Editing an antibody Fv against Pandoraea acylphosphatase

Our target is acylphosphatase from Pandoraea: MTAWQIIVRGQVQGVGYRAACVVQAQRLGLRGWVRNRRDGSVQALVLGNETQLQAMREWMQVGPCGAHVDACEIAVLDENLVDDADSASFHIRVTE

Our starting Fv, numbered sequentially along each chain, is: VH: EVQLVESGGGLVQPGRSLRLSCAASGFTFSDYIMHWVRQAPGKGLEWVSGIARRTGRAGYADSVKGRFTISRDNAKNSLYLQMNSLRAEDTALYYCAKDLYGSGSYVGAIAVWGQGTMVTVSS VL: DIQMTQSPSSVSASVGDRVTITCRATQGISDMLAWYQQKPGKAPKLLIYAASSLQSGVPSRFSGSGSGTDFTLTISSLQPEDFATYYCQQYFGYRWTFGGGTKVEIK

The predicted pose of the binder on its target:
Amino acid sequence: MTAWQIIVRGQVQGVGYRAACVVQAQRLGLRGWVRNRRDGSVQALVLGNETQLQAMREWMQVGPCGAHVDACEIAVLDENLVDDADSASFHIRVTE
Amino acid sequence: EVQLVESGGGLVQPGRSLRLSCAASGFTFSDYIMHWVRQAPGKGLEWVSGIARRTGRAGYADSVKGRFTISRDNAKNSLYLQMNSLRAEDTALYYCAKDLYGSGSYVGAIAVWGQGTMVTVSS
Amino acid sequence: DIQMTQSPSSVSASVGDRVTITCRATQGISDMLAWYQQKPGKAPKLLIYAASSLQSGVPSRFSGSGSGTDFTLTISSLQPEDFATYYCQQYFGYRWTFGGGTKVEIK
């Protein structure tokens, strides 16, 4: 299992992006979370295998209808440092 | 006020072991990922290791993986670094470091640094 | 791994001068960049996080800017107590990396 951080910027808040992330992540079998950031970006911590993570990244570069993604940045994380509560499901976290 | 106080440094021969401690106060220790960062004399900063808030799971820099073990005792507000098979290149000032973010975030910048404890490894 | 290239390696400046230090990442890191000040014989101190957010207690003459790969720390009017080495650090990826440092010397 691997962990990625994904941050998308653009017209990504107020367009159902987080809810769509939950649906897509559950469909792919991913764990983690998604939240809005106060700077207007959407941040996700995503756990799965590399194939699942690549599929999620590709989807997040587009997002739901109404989103306009200007940037999508990823980094590999150490899954050992992820809280257990965040690896049990895929959920929305409160805005940062 | 947040305080981090390192101890356990010293002069040791290559191949020997040392155990560093960091006493934390002024914040809810169990809410934060904690780190060790080192600085060789006259050199820059190098991240060494980080440890999860509650699980004891840890990440390591490649240069120390397999030789160093980070641990924590949340009941004692203490962070530790067990350093085995020490080499001359491990000579550095070792800092205890508090992550910026509490529970609900992954990792951030380093909010607070301790004073450091010096480890010298020489023949 | 994400490498951070910091420039210049050193600068000599007079009190009151504007000093600019740059930091470049080998990939986009969003705004997940911090700046630290380290005075001789002391631990580093957080100045700026999230590229531009000033840490509490840091004088307003310090500012940060940038996003993606290119970042700048600016000291708008250098003071004698600003003699130090400055480091950038990315925290976008798991393996934190630091810039090589910029030593600021007061003439």

Every structure and binding outcome here is a computer prediction, not a measurement.

We begin with VL Ser30→Arg/Phe92→Met. The serine hydrogen-bonds to target Arg9 and touches Ile7. The phenylalanine lies against target Gln5, Ile7, Glu73, Ile74 and Ala75, with a backbone hydrogen bond to Gln5. With these edits, the binder is predicted to bind far less tightly, and no reliable pose emerges. Placing arginine beside target Arg9 could cost binding, as could losing the broad ring.

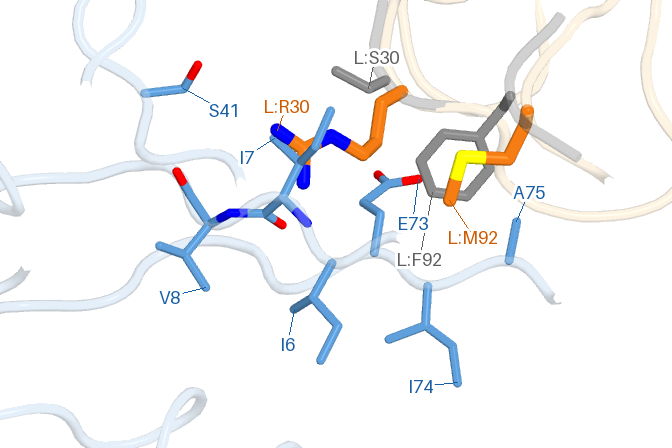
VL Phe92→Met/Ser30→Arg are laid onto the earlier pose near target Ile7, Glu73 and Ala75, with old side chains gray, new ones orange and target residues blue. Only one of the repeated predictions is pictured each time, with dashes for its possible hydrogen bonds; only those that persist from model to model count as bonds in the text.

Next is VH Ile33→Leu/Gly59→Ser with VL Gly28→Arg. The old residues only graze the target, at Leu81, at Asp78 and Leu81, and at Glu73, respectively. Together, the edits are predicted to favor binding, and this becomes the parent sequence, the design we edit next. VH Leu33 and Ser59 both meet target Leu81, the serine hydrogen-bonds to Asp78, and VL Arg28 forms a salt bridge with Glu73. Each plausibly fills an underused spot, but we cannot divide the credit.

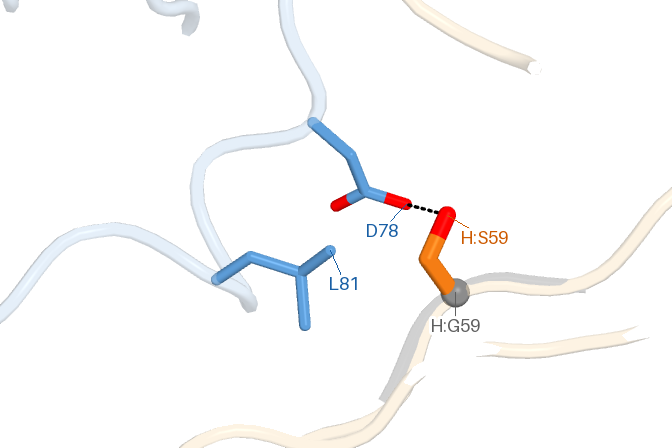
VH Gly59→Ser is shown with target Asp78 and Leu81.

Now we make VH Ala52→Pro/Tyr101→Phe. The alanine rests on target Leu81, while the tyrosine has no steady partner. The predicted outcome is a large decline. Proline still meets Leu81 and phenylalanine just brushes target Glu96, while VL Gln27 loses its hydrogen bond to the target backbone. Proline may strain its loop, but the contacts give no clear explanation.

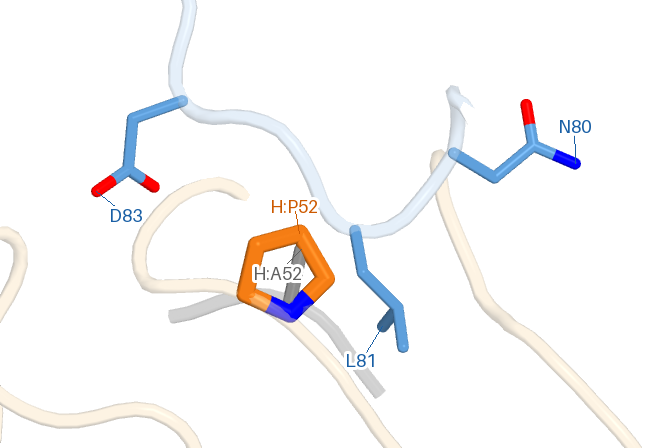
VH Ala52→Pro is shown with target Asn80, Leu81 and Asp83.

VH Arg53→Val replaces an arginine that forms a salt bridge with target Asp83. With valine, the binder is predicted to bind about as tightly, and we keep the parent sequence. Valine hardly reaches Asp83, while VH Arg57 gains a hydrogen bond to the backbone of target Glu79. The salt bridge seems dispensable, or its loss is offset.

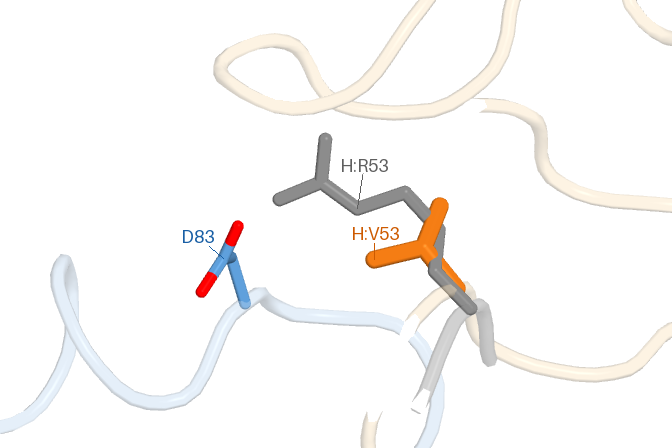
VH Arg53→Val is shown with target Asp83.

Then comes VH Ile51→Val/Ser59→Tyr with VL Ser30→Asn. The isoleucine grazes target Leu81, VH Ser59 contacts Asp78 and Leu81, and VL Ser30 hydrogen-bonds to Arg9. As a set, these edits strongly disfavor predicted binding and leave no dependable pose. Both serines grow, so crowding is one possible cause.

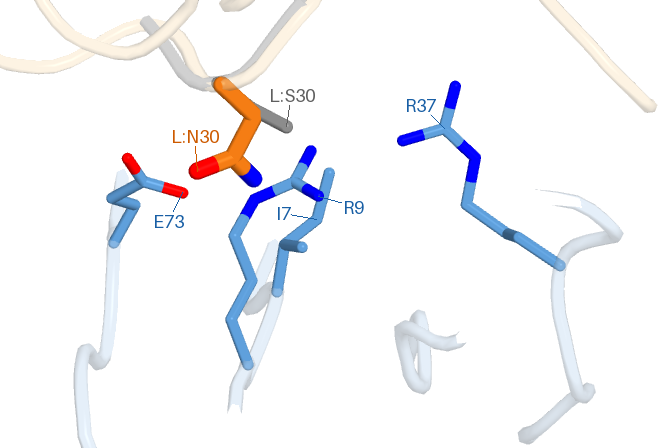
VL Ser30→Asn is laid onto the earlier pose near target Ile7, Arg9, Arg37 and Glu73.

Our next edit is VH Tyr106→Asp. The tyrosine lies against target Leu45, Leu77, Leu81 and Val82 and hydrogen-bonds to the backbone of Asp78. Predicted binding declines sharply. Aspartate forms a salt bridge with target Arg35 but leaves that hydrophobic patch, and VL Phe92 and Tyr94 lose their backbone hydrogen bonds. A charge seems poorly suited to these largely nonpolar surroundings.

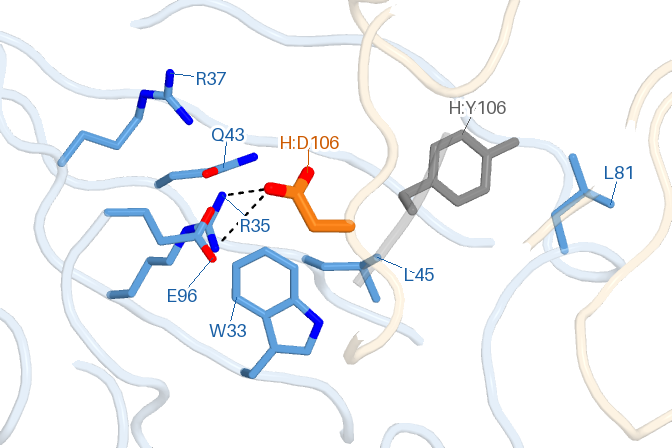
VH Tyr106→Asp is shown with target residues including Arg35, Leu45 and Leu81.

We follow with VH Tyr106→Val and VL Tyr94→Asn. VH Tyr106 covers the patch just described, while VL Tyr94 touches target Val76, Leu77 and Asp78, sharing a backbone hydrogen bond with Val76. With this pair, the binder is predicted to bind more tightly, giving us a new parent sequence. Valine settles against target Gln5 and Trp33. Asparagine contacts Leu77, Asp78 and Leu81 and hydrogen-bonds to the Asp78 backbone. It thus takes over part of VH Tyr106's role, so the edits may depend on each other.

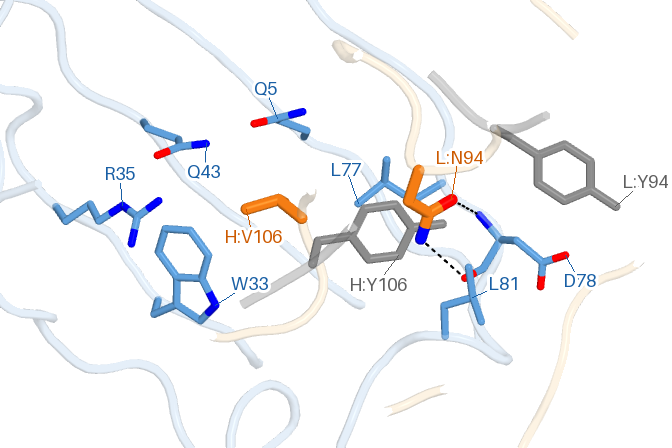
VH Tyr106→Val and VL Tyr94→Asn are shown with target residues including Trp33, Asp78 and Leu81.

Consider now VH Ala58→Val/Gly104→Glu with VL Gly93→Lys. The alanine's backbone hydrogen-bonds to target Asn80. VH Gly104 skims target Asp86 and Arg93, and VL Gly93 skims Ala75 and Leu77. Together, the edits weigh heavily against predicted binding, and the model finds no convincing pose. Glutamate may be repelled by the target's nearby aspartates, or the other larger side chains may not fit.

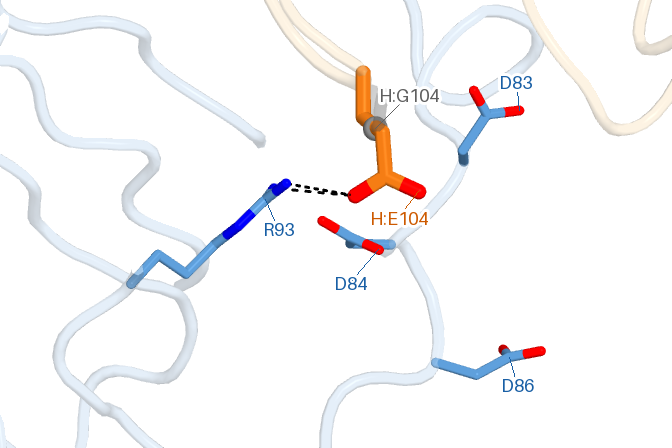
VH Gly104→Glu is shown with target Asp83, Asp84, Asp86 and Arg93.

VH Ser59→Thr adds a methyl group to the serine that meets target Asp78 and Leu81. The outcome is a steep fall in predicted binding. Threonine keeps those contacts, including the hydrogen bond, while VL Trp96 gains contact with target Leu81 and VL Phe92 no longer rests on Gln5. Perhaps the branch nudges the interface, though the local contacts do not explain so large a loss.

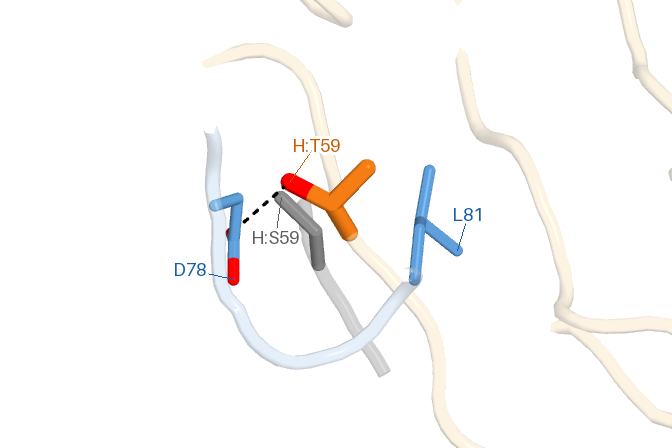
VH Ser59→Thr is shown with target Asp78 and Leu81.

We turn to VH Arg53→Lys/Arg57→Gln with VL Arg28→Tyr. VH Arg53 pairs with target Asp83, VH Arg57 hydrogen-bonds to the backbone of Asn80 and Val82, and VL Arg28 pairs with Glu73. With these edits, the binder is expected to bind much less tightly. Lysine keeps its salt bridge, but glutamine trades the backbone bonds for one to target Asp84, and tyrosine lies against Arg9 and Glu73 without a salt bridge. VH Ala58 and VL Gln27 also lose hydrogen bonds. Since VH position 53 tolerates valine, the other edits are likelier causes.

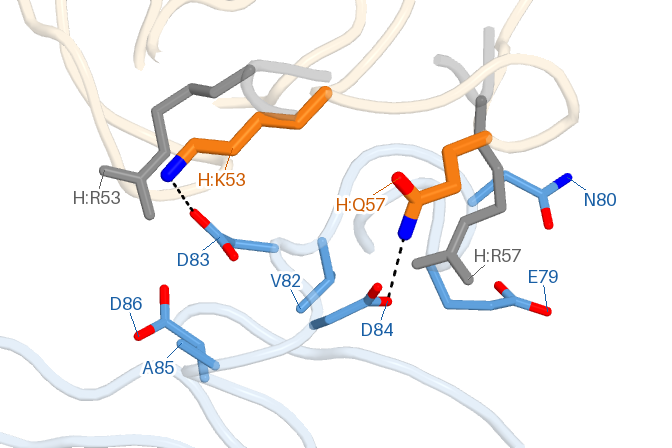
VH Arg57→Gln/Arg53→Lys are shown with target residues including Asn80, Val82, Asp83 and Asp84.

Next we take VH Gly50→Leu with VL Gln27→Ile/Arg28→His. The glycine lightly contacts target Leu81, the glutamine hydrogen-bonds to the Ile74 backbone, and the arginine pairs with Glu73. The combination strongly disfavors predicted binding and yields no trustworthy pose. Isoleucine's side chain cannot hydrogen-bond, histidine is mostly neutral, and leucine needs room, so any of them could contribute.

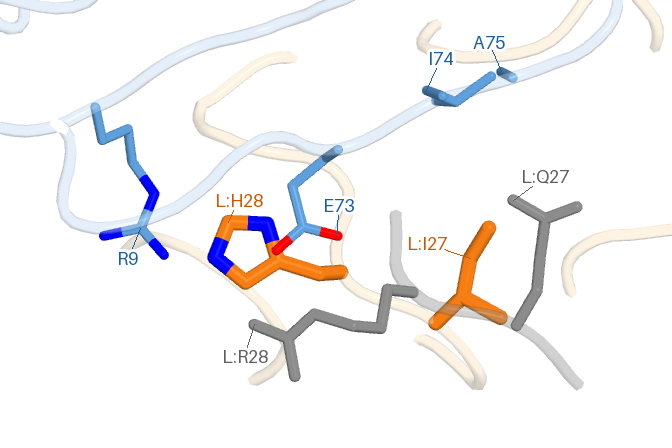
VL Arg28→His/Gln27→Ile are shown with target Arg9, Glu73, Ile74 and Ala75.

VH Gly104→His alters the glycine that skims target Asp86 and Arg93. The predicted outcome is an improvement, and we adopt this as the parent sequence. Histidine lies against Arg93 and hydrogen-bonds to it. Its ring probably suits this spot by offering surface and polarity without glutamate's negative charge.

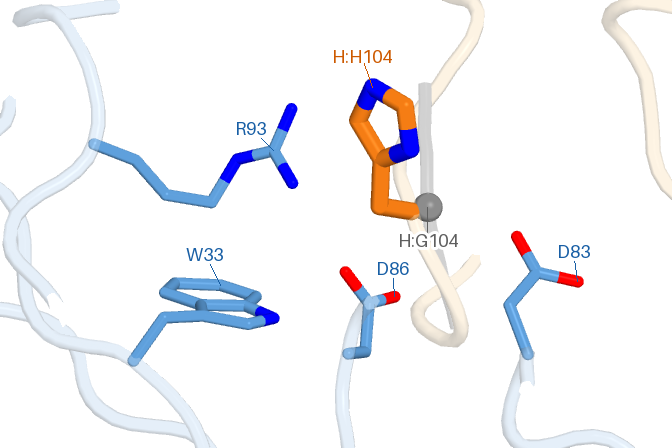
VH Gly104→His is shown with target Trp33, Asp83, Asp86 and Arg93.

With VH Ser59→Asn, we revisit the serine hydrogen-bonded to target Asp78 and touching Leu81. The binder is now predicted to bind far less tightly. Asparagine keeps only the Leu81 contact, and VH Arg57 loses its bonds to target Val82 and Asp84. Along with threonine, this suggests that little beyond serine fits here.

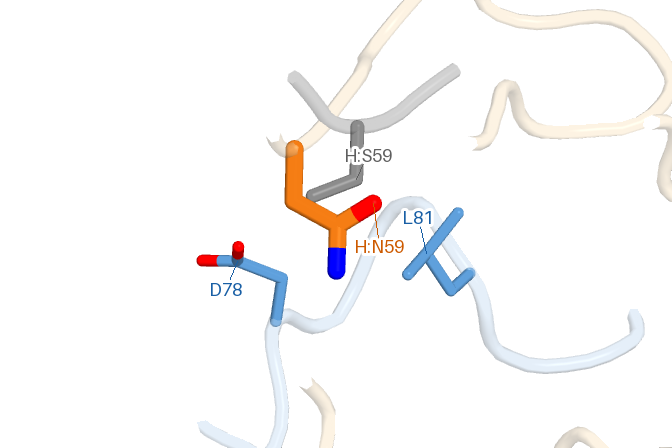
VH Ser59→Asn is shown with target Asp78 and Leu81.

Now consider VL Ser30→Asp/Asn94→Lys. The serine touches target Ile7 and hydrogen-bonds to Arg9 and Glu73, while the asparagine holds Leu77, Asp78 and Leu81. Together, the edits greatly disfavor predicted binding. Aspartate gains salt bridges with target Arg9 and Arg37 but loses Glu73. Lysine makes a backbone hydrogen bond with Val76 but leaves Leu81, and VH His104 no longer lies against Arg93. The new charge pairs apparently cannot repay the lost fit.

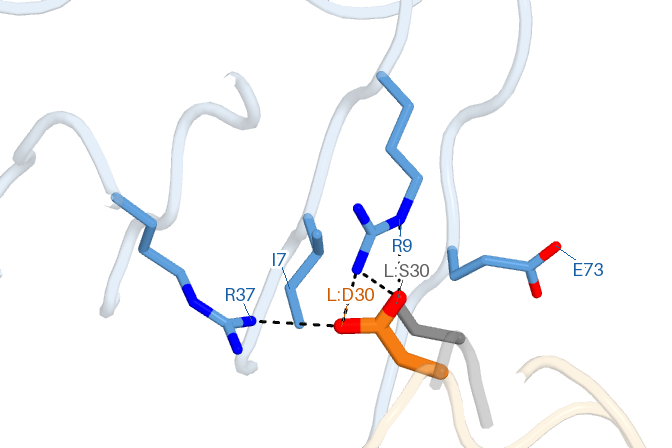
VL Ser30→Asp is shown with target Ile7, Arg9, Arg37 and Glu73.

We then make VH Arg53→Lys with VL Phe92→Ile/Asn94→Arg. These positions contact target Asp83, the strand surface around Ile7 and Ala75, and the stretch around Asp78, respectively. Predicted binding drops steeply. The pose shifts, lysine touches Asp83 without a salt bridge, and isoleucine retains only Ala75. The new arginine pairs with target Glu79 but abandons Leu77 and Leu81. Losing the aromatic ring and the asparagine's fit probably both matter, though neither is isolated.

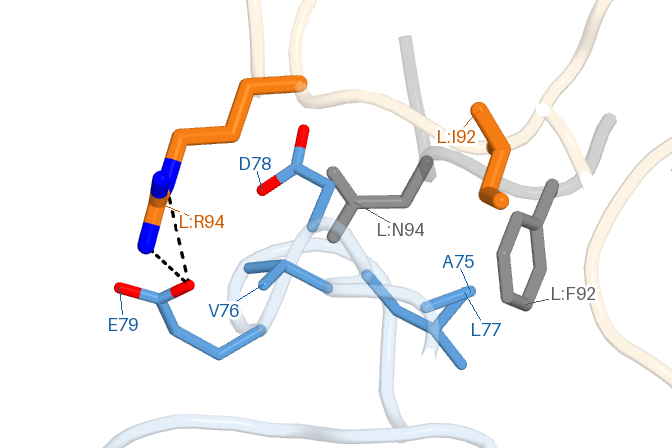
VL Phe92→Ile/Asn94→Arg are shown near target Ala75 through Glu79, with the old binder laid onto the new pose.

Our best design carries VH Ile33→Leu/Gly59→Ser/Gly104→His/Tyr106→Val and VL Gly28→Arg/Tyr94→Asn. It has a confidently modelled interface and is predicted to bind far better than the start: VH: EVQLVESGGGLVQPGRSLRLSCAASGFTFSDYLMHWVRQAPGKGLEWVSGIARRTGRASYADSVKGRFTISRDNAKNSLYLQMNSLRAEDTALYYCAKDLYGSHSVVGAIAVWGQGTMVTVSS VL: DIQMTQSPSSVSASVGDRVTITCRATQRISDMLAWYQQKPGKAPKLLIYAASSLQSGVPSRFSGSGSGTDFTLTISSLQPEDFATYYCQQYFGNRWTFGGGTKVEIK

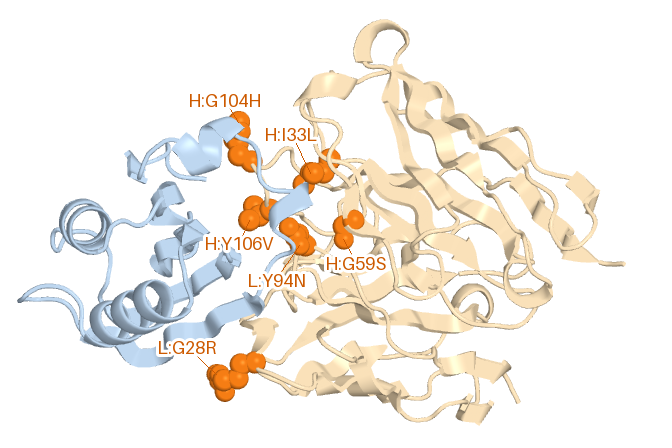
The final complex shows the target in pale blue, the binder in pale orange and the changed side chains as orange spheres.

So what does this target want? Around its Asp78 and Leu81, the predictions favor close-fitting, uncharged side chains: VH Leu33, Ala52 and especially Ser59, with VL Asn94 accompanied by VH Val106 against target Trp33. On its strands, they favor aromatic VL Phe92, small polar VL Ser30 and hydrogen-bonding VL Gln27, although these are only tested in combinations. Long, positive VL Arg28 and VH Arg57 suit target Glu73 and the loop around Asp84, and VH His104 suits target Arg93. VH Arg53 looks more negotiable.

The predictions argue against enlarging VH Ser59, putting aspartate at VH position 106, or giving up snug contacts and backbone hydrogen bonds just to gain a salt bridge.